Side-chain swaps in a minibinder against Gar1

The starting design was an 83-residue minibinder of helices and strands that had no reliably defined position on its target, the H/ACA RNA-protein complex component Gar1 from Methanococcaceae. All structures and binding effects here were model predictions, and experiments might show otherwise.

Target sequence: MGVIILKKVKLLHRTPKGKLIGITSVQPQINSFVFFKDGKKKIGKIYDIFGPANKPYVKIIPLNDSTAESALKSQEAYISNEDKKRRNKRDSGKRFGKK

Starting binder sequence: SLKIIEKGPNAQINLPRYAGVIRRAFKRKGYDLEKLEVFRDPNAPPGEDRYIARLYESPNNYREIPAEEFWAIVVEYLRKYDQ

Predicted complex (target, then binder):
């Protein structure tokens, strides 16, 4: 159960207000975290999803400008499939990725 | 004015939310928004969102803008003009 399958997001560029634009092959969840290749260091959060369902574009709010630039240098970001299964336990409030 | 019409069983993308971005992106690219129509492909397979954009040259004569071109225009706008 400790195995986490990471899905790759190709980072394309930033917007002038500093968000990252990427493209991927799966629908992530709004407000889920995006990671560097190690799956541990965070890049930011999924802010919005648009475009084709089978190849969506994502808009990411990075943790900070330095992190965003490091991520763009590699052009790679990673999202986890596993986080989608367990937001239900504690979501009587507005915690899970409602946007 | 650009009309964005959602049709079909798989309206899962925030296309209406992006209407303003789409209008500005296409206007900036030089399109006449009065001649542009965007709607969801009613024939898209389940789980696949496809959008049809039509550029009318006259009431009965139009060409389709391929999905790849359509989204490339939007993404280019976001790169240049912050949304």
């Amino acid at each position: 159960m400790g195995v986490i399958i990471l899905k790759k997001v190709k980072l394309l560029h930033r917007t002038p207000k500093g968000k990252l634009i990427g493209i991927t092959s799966v629908q992530p969840q709004i407000n889920s975290f995006v990671f560097f290749k190690d799956g541990k260091k965070k890049i930011g959060k999924i802010y919005d999803i648009f475009g084709p369902a089978n190849k969506p574009y994502v808009k990411i709010i990075p943790l900070n400008d330095s992190t965003a630039e490091s991520a763009l240098k590699s052009q790679e970001a990673y999202i986890s499939n596993e986080d989608k299964k367990r937001r239900n336990k504690r979501d009587s409030g507005k915690r899970f990725g409602k946007k | 004015s650009l009309k964005i019409i959602e049709k079909g069983p798989n309206a899962q993308i925030n296309l209406p939310r992006y209407a303003g971005v789409i209008r500005r992106a296409f206007k900036r690219k030089g399109y006449d928004l009065e001649k542009l129509e965007v709607f969801r492909d009613p024939n898209a397979p389940p789980g696949e969102d496809r959008y049809i954009a039509r550029l009318y040259e006259s009431p009965n004569n139009y060409r389709e803008i391929p999905a790849e071109e359509f989204w490339a225009i939007v993404v280019e706008y976001l790169r240049k003009y912050d949304q």

Each variant was built on the best design so far, called the baseline, and compared with it. Residues belong to the binder unless assigned to Gar1.

Applied to the starting design, Arg17 to Lys was predicted to be neutral for binding. The swap preserved a positive charge in the first helix and left the binder's placement uncertain. It was not kept.

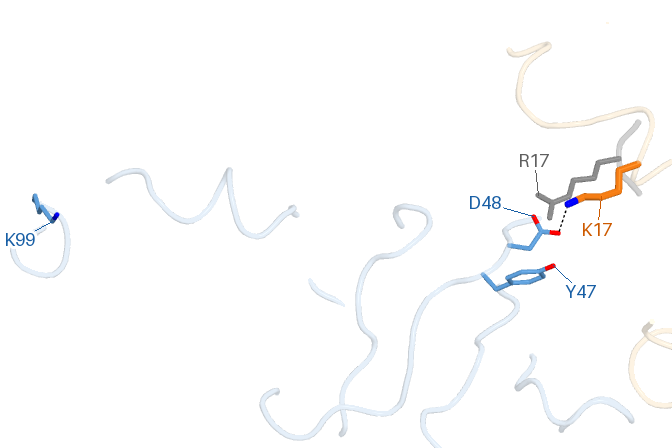
Arg17 to Lys, with the old side chain gray, the new one orange, and Gar1 Tyr47, Asp48 and Lys99 blue. Here and below, any dashes link polar atoms that lie close in one sampled model; the text follows the consensus of the predictions, so the two can differ.

By the model's reckoning, the variant combining Trp71 to Tyr and Arg79 to Tyr was a weaker binder than the baseline. These second-helix swaps shrank an aromatic side chain and removed a charge, but without a settled pose neither could be tied to a contact.

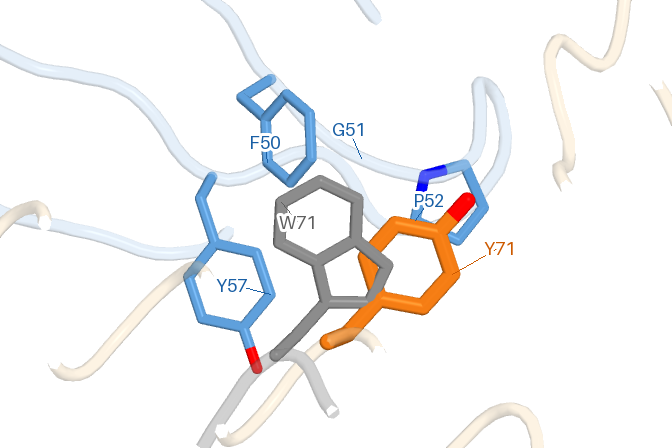
Trp71 to Tyr, with Gar1 Phe50, Gly51, Pro52 and Tyr57.

In the Leu78 to Glu variant, predicted recognition of Gar1 was poorer. Placement remained unresolved, although a charge may have been unsuitable at this hydrophobic position in the second helix.

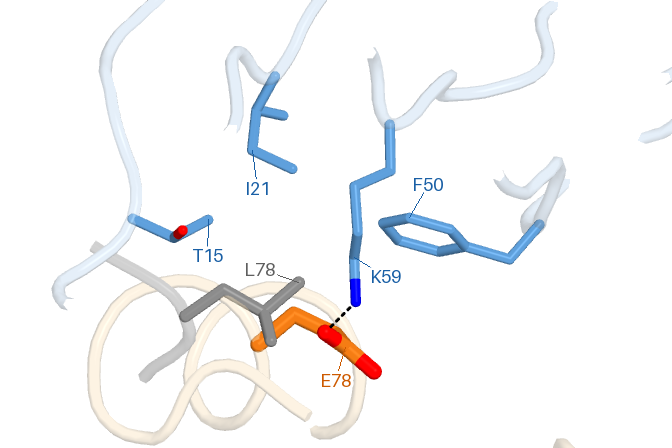
Leu78 to Glu, with Gar1 Thr15, Ile21, Phe50 and Lys59.

Arg17 to Lys with Tyr18 to Leu, both in the first helix, disfavored modelled binding. No dependable contacts were available, but the lysine alone had been neutral, which pointed to the loss of tyrosine.

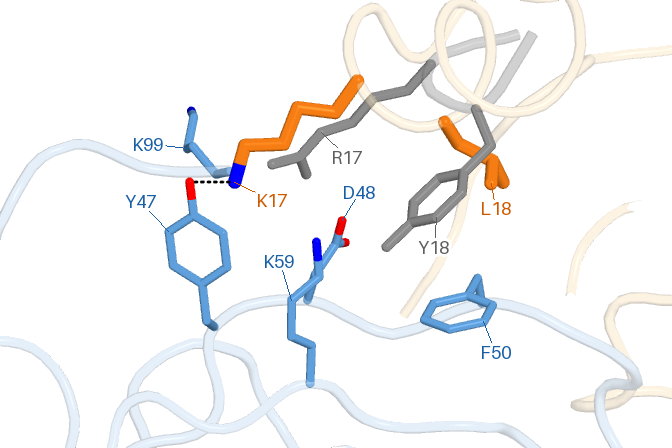
Tyr18 to Leu and Arg17 to Lys, with Gar1 Tyr47, Asp48, Phe50 and Lys59.

On its own, Tyr18 to Gln was predicted to be detrimental to binding, and the pose stayed undefined. Neither a hydrophobic nor a polar replacement had served, suggesting that tyrosine's combination of ring and hydroxyl mattered.

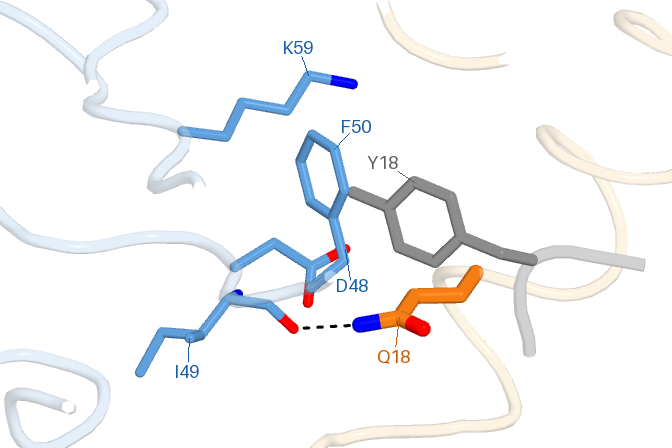
Tyr18 to Gln, with Gar1 Asp48, Ile49, Phe50 and Lys59.

The model rated the Asn14 to His variant about as good a binder as the baseline. Exchanging an amide for an imidazole in this loop did not settle the placement, and asparagine was retained.

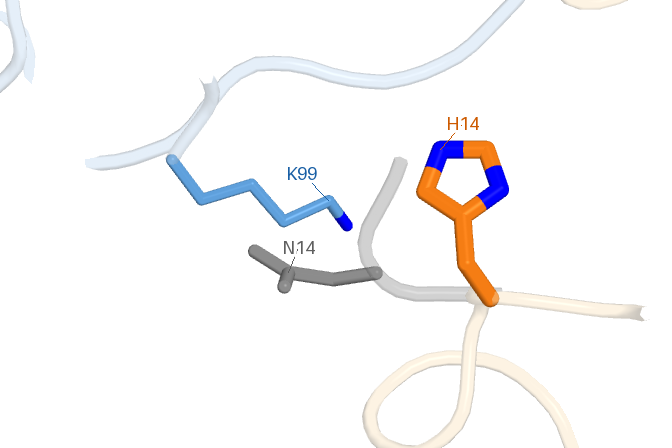
Asn14 to His, with the old binder laid onto the new pose and Gar1 Lys99 shown.

In the Gln12 to Val variant, predicted recognition improved. The binder now took a defined pose, although this loop valine made no consistent contact with Gar1. Its branched side chain may have helped by favoring an extended backbone. This variant became the baseline.

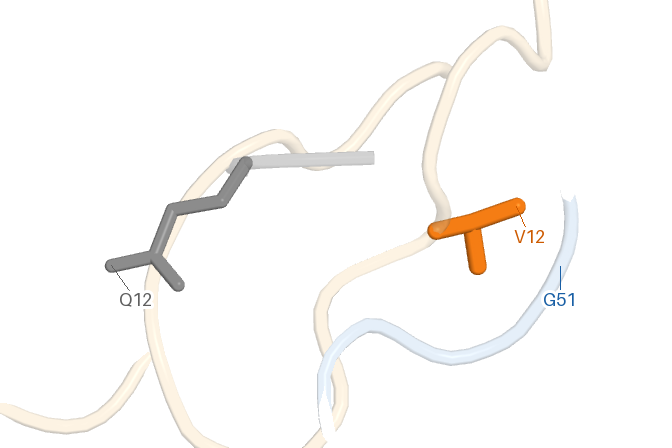
Gln12 to Val, with the old binder laid onto the new pose and Gar1 Gly51 shown.

Leu78 to Pro disfavored computed binding. The leucine had rested against Gar1 Phe50, whereas with proline the pose became uncertain again. Proline tends to disrupt helices and, like glutamate earlier, probably made a poor substitute for leucine beside an aromatic ring.

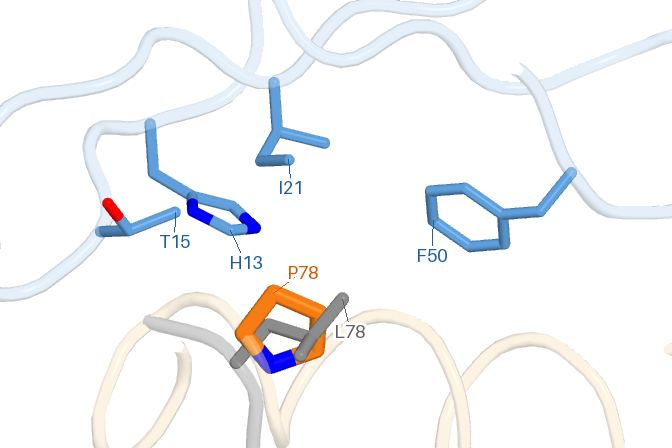
Leu78 to Pro, with Gar1 His13, Thr15, Ile21 and Phe50.

Together, Leu55 to Gly and Ala67 to Leu were predicted to be highly beneficial for binding. Position 55, in the third strand, had no lasting target contact in either form. In the second helix, Leu67 reached Gar1 Pro52, which the shorter alanine had not. Elsewhere, Ile13 gained packing against Gar1 Pro56, and Asp49 gained a backbone hydrogen bond to Gar1 Asn54. Added hydrophobic contact was a plausible cause, but the swaps were not tested separately. Both were carried forward.

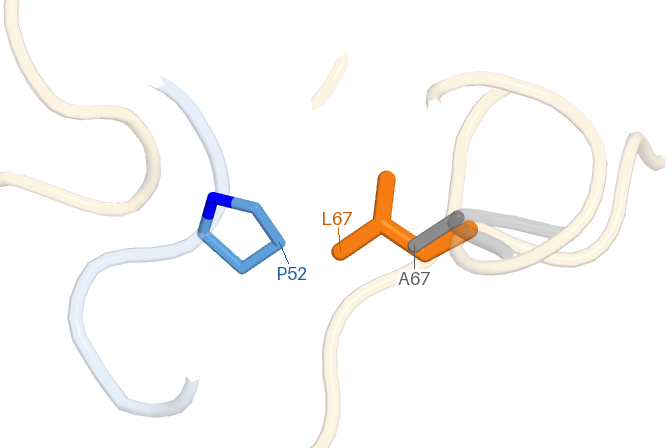
Ala67 to Leu, with Gar1 Pro52.

By the model's estimate, Arg28 to Glu with Phe39 to Leu gave a stronger binder, and both swaps were kept. Neither position, in the first helix and second strand respectively, engaged Gar1 steadily before or after. Asp49 lost its bond to Gar1 Asn54 and Asp82 its packing against Gar1 Thr15, so the contacts did not explain the gain.

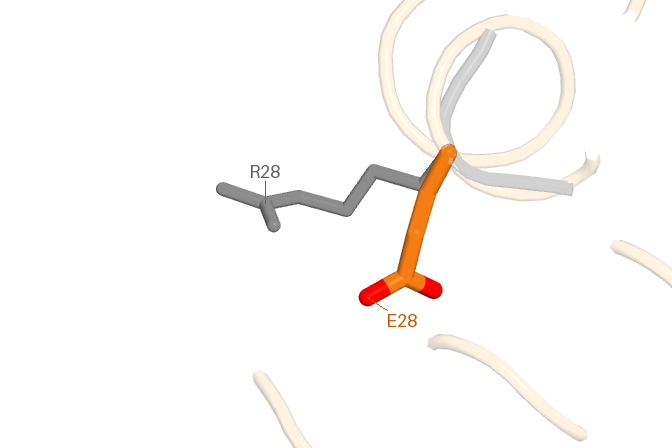
Arg28 to Glu, with no Gar1 residue close enough to draw.

In the variant pairing Pro16 to Ser with Leu67 to Tyr, predicted recognition was poorer. Tyrosine lay against Gar1 Pro52 as leucine had, and position 16 in the first helix remained without a steady partner. Asp82 gained packing against Gar1 Thr15 and a salt bridge to Gar1 Lys19, but Asn14 left Gar1 Phe50 and Gln83 lost its hydrogen bond to Gar1 Lys59. Either a looser backbone or the bulkier ring could have shifted the interface.

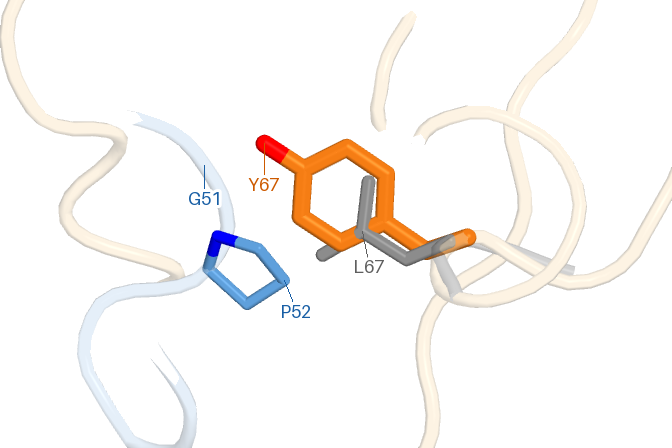
Leu67 to Tyr, with Gar1 Gly51 and Pro52.

Ala53 to Ser in the third strand, combined with Ile73 to Glu in the second helix, strongly disfavored modelled binding. Neither site held a target contact before or after, and only the bond from Gln83 to Gar1 Lys59 disappeared. The two polar replacements may have unsettled the binder's own fold.

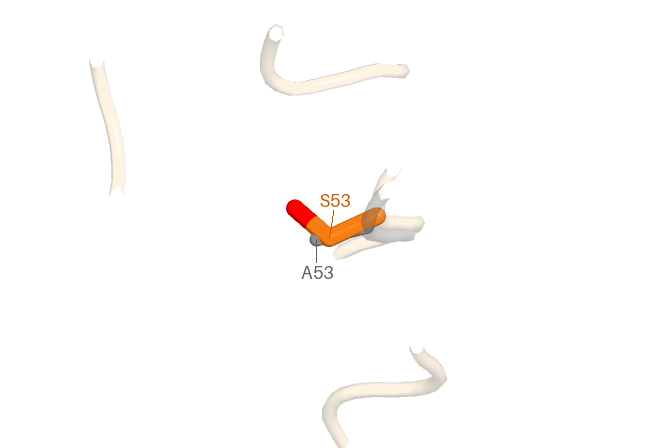
Ala53 to Ser, with no Gar1 residue near enough to show.

The loop swap Val12 to Phe was predicted to be detrimental to binding. Valine by now sat against Gar1 Gly51, and phenylalanine also reached Gar1 Pro52, while Leu67 lost its contact with that proline. The ring may therefore have displaced an existing partner. Farther away, Asp82 traded a hydrogen bond to Gar1 Thr15 and packing against Gar1 Pro16 for packing against that threonine and a salt bridge to Gar1 Lys59.

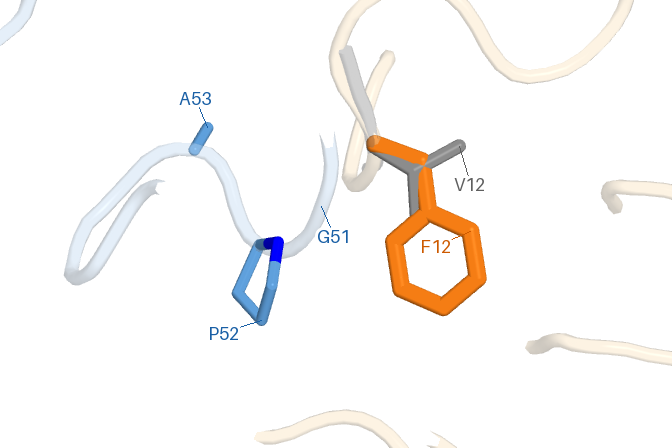
Val12 to Phe, with Gar1 Gly51, Pro52 and Ala53.

The Glu6 to Tyr variant was computed to bind about as well as the baseline. Neither side chain at this first-strand position made a persistent contact with Gar1, and the swap was not retained.

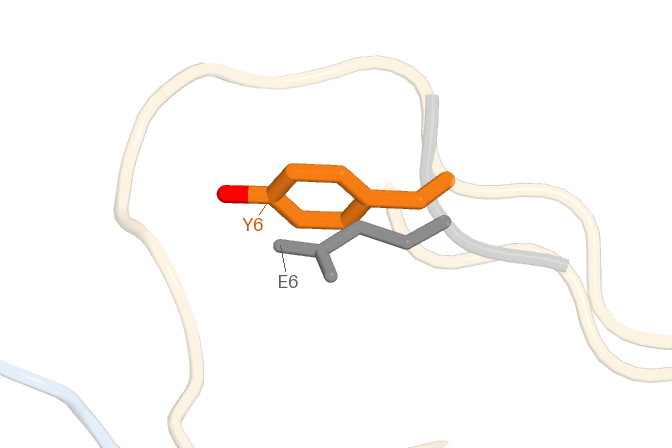
Glu6 to Tyr, with no Gar1 residue within drawing range.

With Ile13 to Thr and Asp82 to Leu, both in loops, predicted recognition was far poorer. Threonine kept the backbone hydrogen bond to Gar1 Gly51 and the packing against Gar1 Ile49 and Phe50, but lost Gar1 Ala53 and met Gar1 Gln27 through a hydrogen bond in place of packing. Asp82 had hydrogen-bonded to Gar1 Thr15 and the backbone of Gar1 Lys17, whereas leucine retained only a contact with Gar1 Pro16. Gln83 also lost its bond to Gar1 Lys59. Reduced hydrophobic coverage and lost hydrogen bonds could both have contributed.

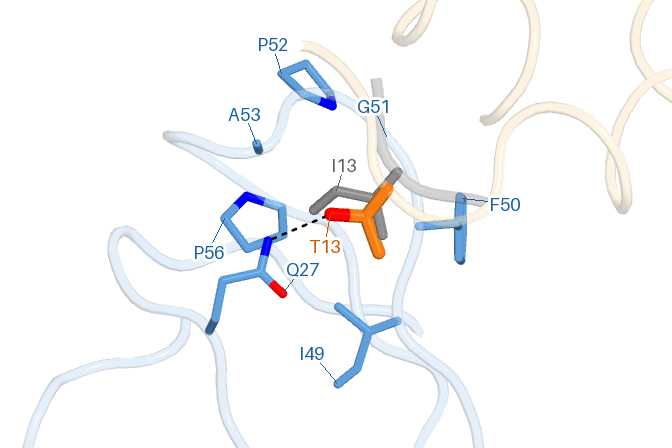
Ile13 to Thr, with Gar1 Gln27, Ile49, Phe50, Gly51 and Ala53.

Ile73 to Lys, within the second helix, favored predicted binding and entered the baseline. Neither residue contacted Gar1 consistently, so the interface offered no direct explanation. The bond from Gln83 to Gar1 Lys59 was lost here too, suggesting that it was dispensable. Position 73 evidently tolerated a charge, so the earlier decline may have reflected glutamate's negative sign, the accompanying Ser53, or both.

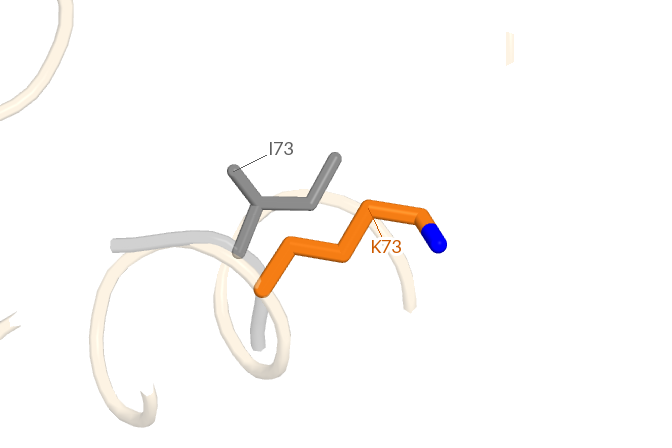
Ile73 to Lys, with no Gar1 residue close enough to draw.

Applied alone, Asp82 to Met was predicted to be severely detrimental to binding. Methionine only grazed Gar1 Thr15 and Pro16, giving up the hydrogen bonds to Gar1 Thr15 and the Gar1 Lys17 backbone. Gln83 picked up a contact with that lysine, while Asn14 came away from Gar1 Phe50. Consistent with the leucine variant, this site appeared to need a compact, strong hydrogen-bond acceptor.

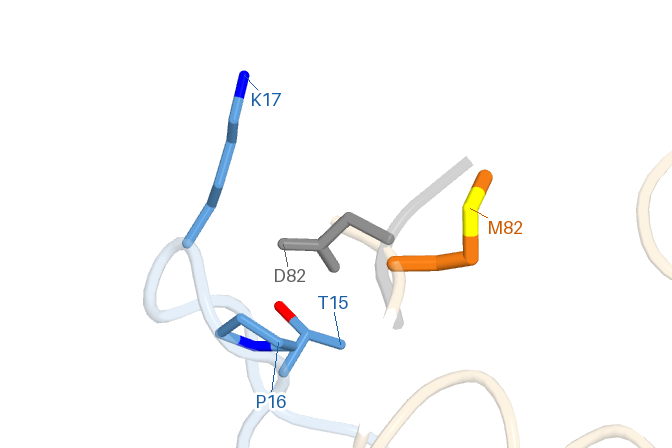
Asp82 to Met, with Gar1 Thr15, Pro16 and Lys17.

By the model's reckoning, Val12 to Phe, repeated on the baseline containing Lys73, gave a far weaker binder. The ring again touched Gar1 Pro52 as well as Gar1 Gly51. In both backgrounds, the extra bulk probably fitted poorly where the two backbones ran close together.

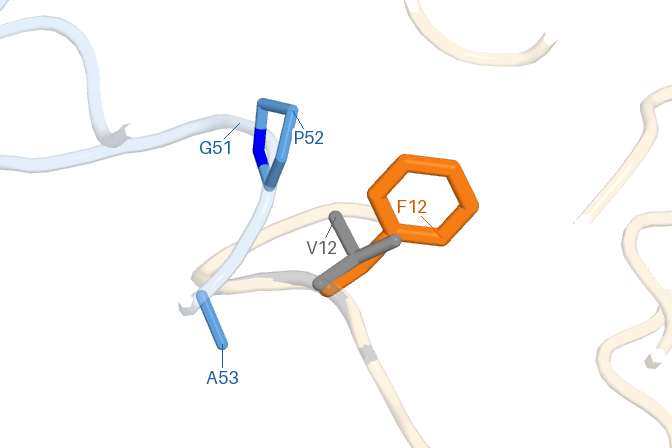
Val12 to Phe, with Gar1 Gly51, Pro52 and Ala53.

The best design overall carried Gln12 to Val, Arg28 to Glu, Phe39 to Leu, Leu55 to Gly, Ala67 to Leu and Ile73 to Lys. It had a confidently modelled interface and was predicted to bind far better than the starting design.

Final binder sequence: SLKIIEKGPNAVINLPRYAGVIRRAFKEKGYDLEKLEVLRDPNAPPGEDRYIARGYESPNNYREIPLEEFWAKVVEYLRKYDQ

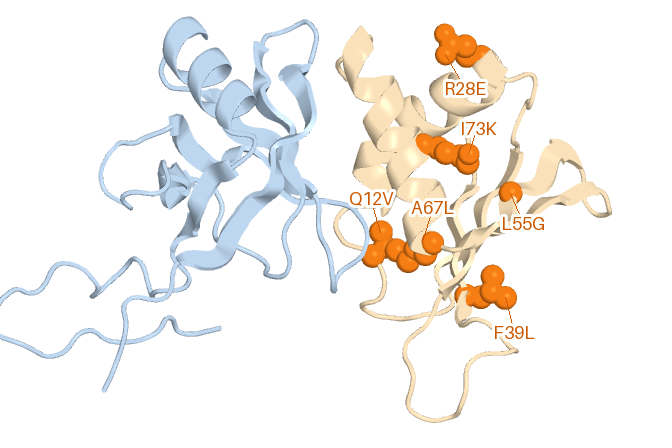
The final complex, with Gar1 pale blue, the binder pale orange, and side chains that differ from the start as orange spheres.

Overall, the predictions favored hydrophobic coverage of Gar1 Phe50 and its neighbors, supplied by Ile13, Tyr18, Trp71, Val75 and Leu78. Alongside this patch, the backbones of Ala11 and Ile13 hydrogen-bonded to Gar1 Ala53 and Gly51, with a compact valine preferred between them. Polar groups completed the interface: Asn14, Arg17 and Tyr18 converged on Gar1 Asp48, Tyr18 also bonded to Gar1 Lys59, Arg79 lay against Gar1 His13, and Asp82 held Gar1 Thr15 and the Gar1 Lys17 backbone. Away from these contacts, lysine was preferred at binder position 73. The predictions argued against a bulky ring at binder position 12, loss of the tyrosine at 18, glutamate or proline at 78, and a hydrophobic replacement for the aspartate at 82.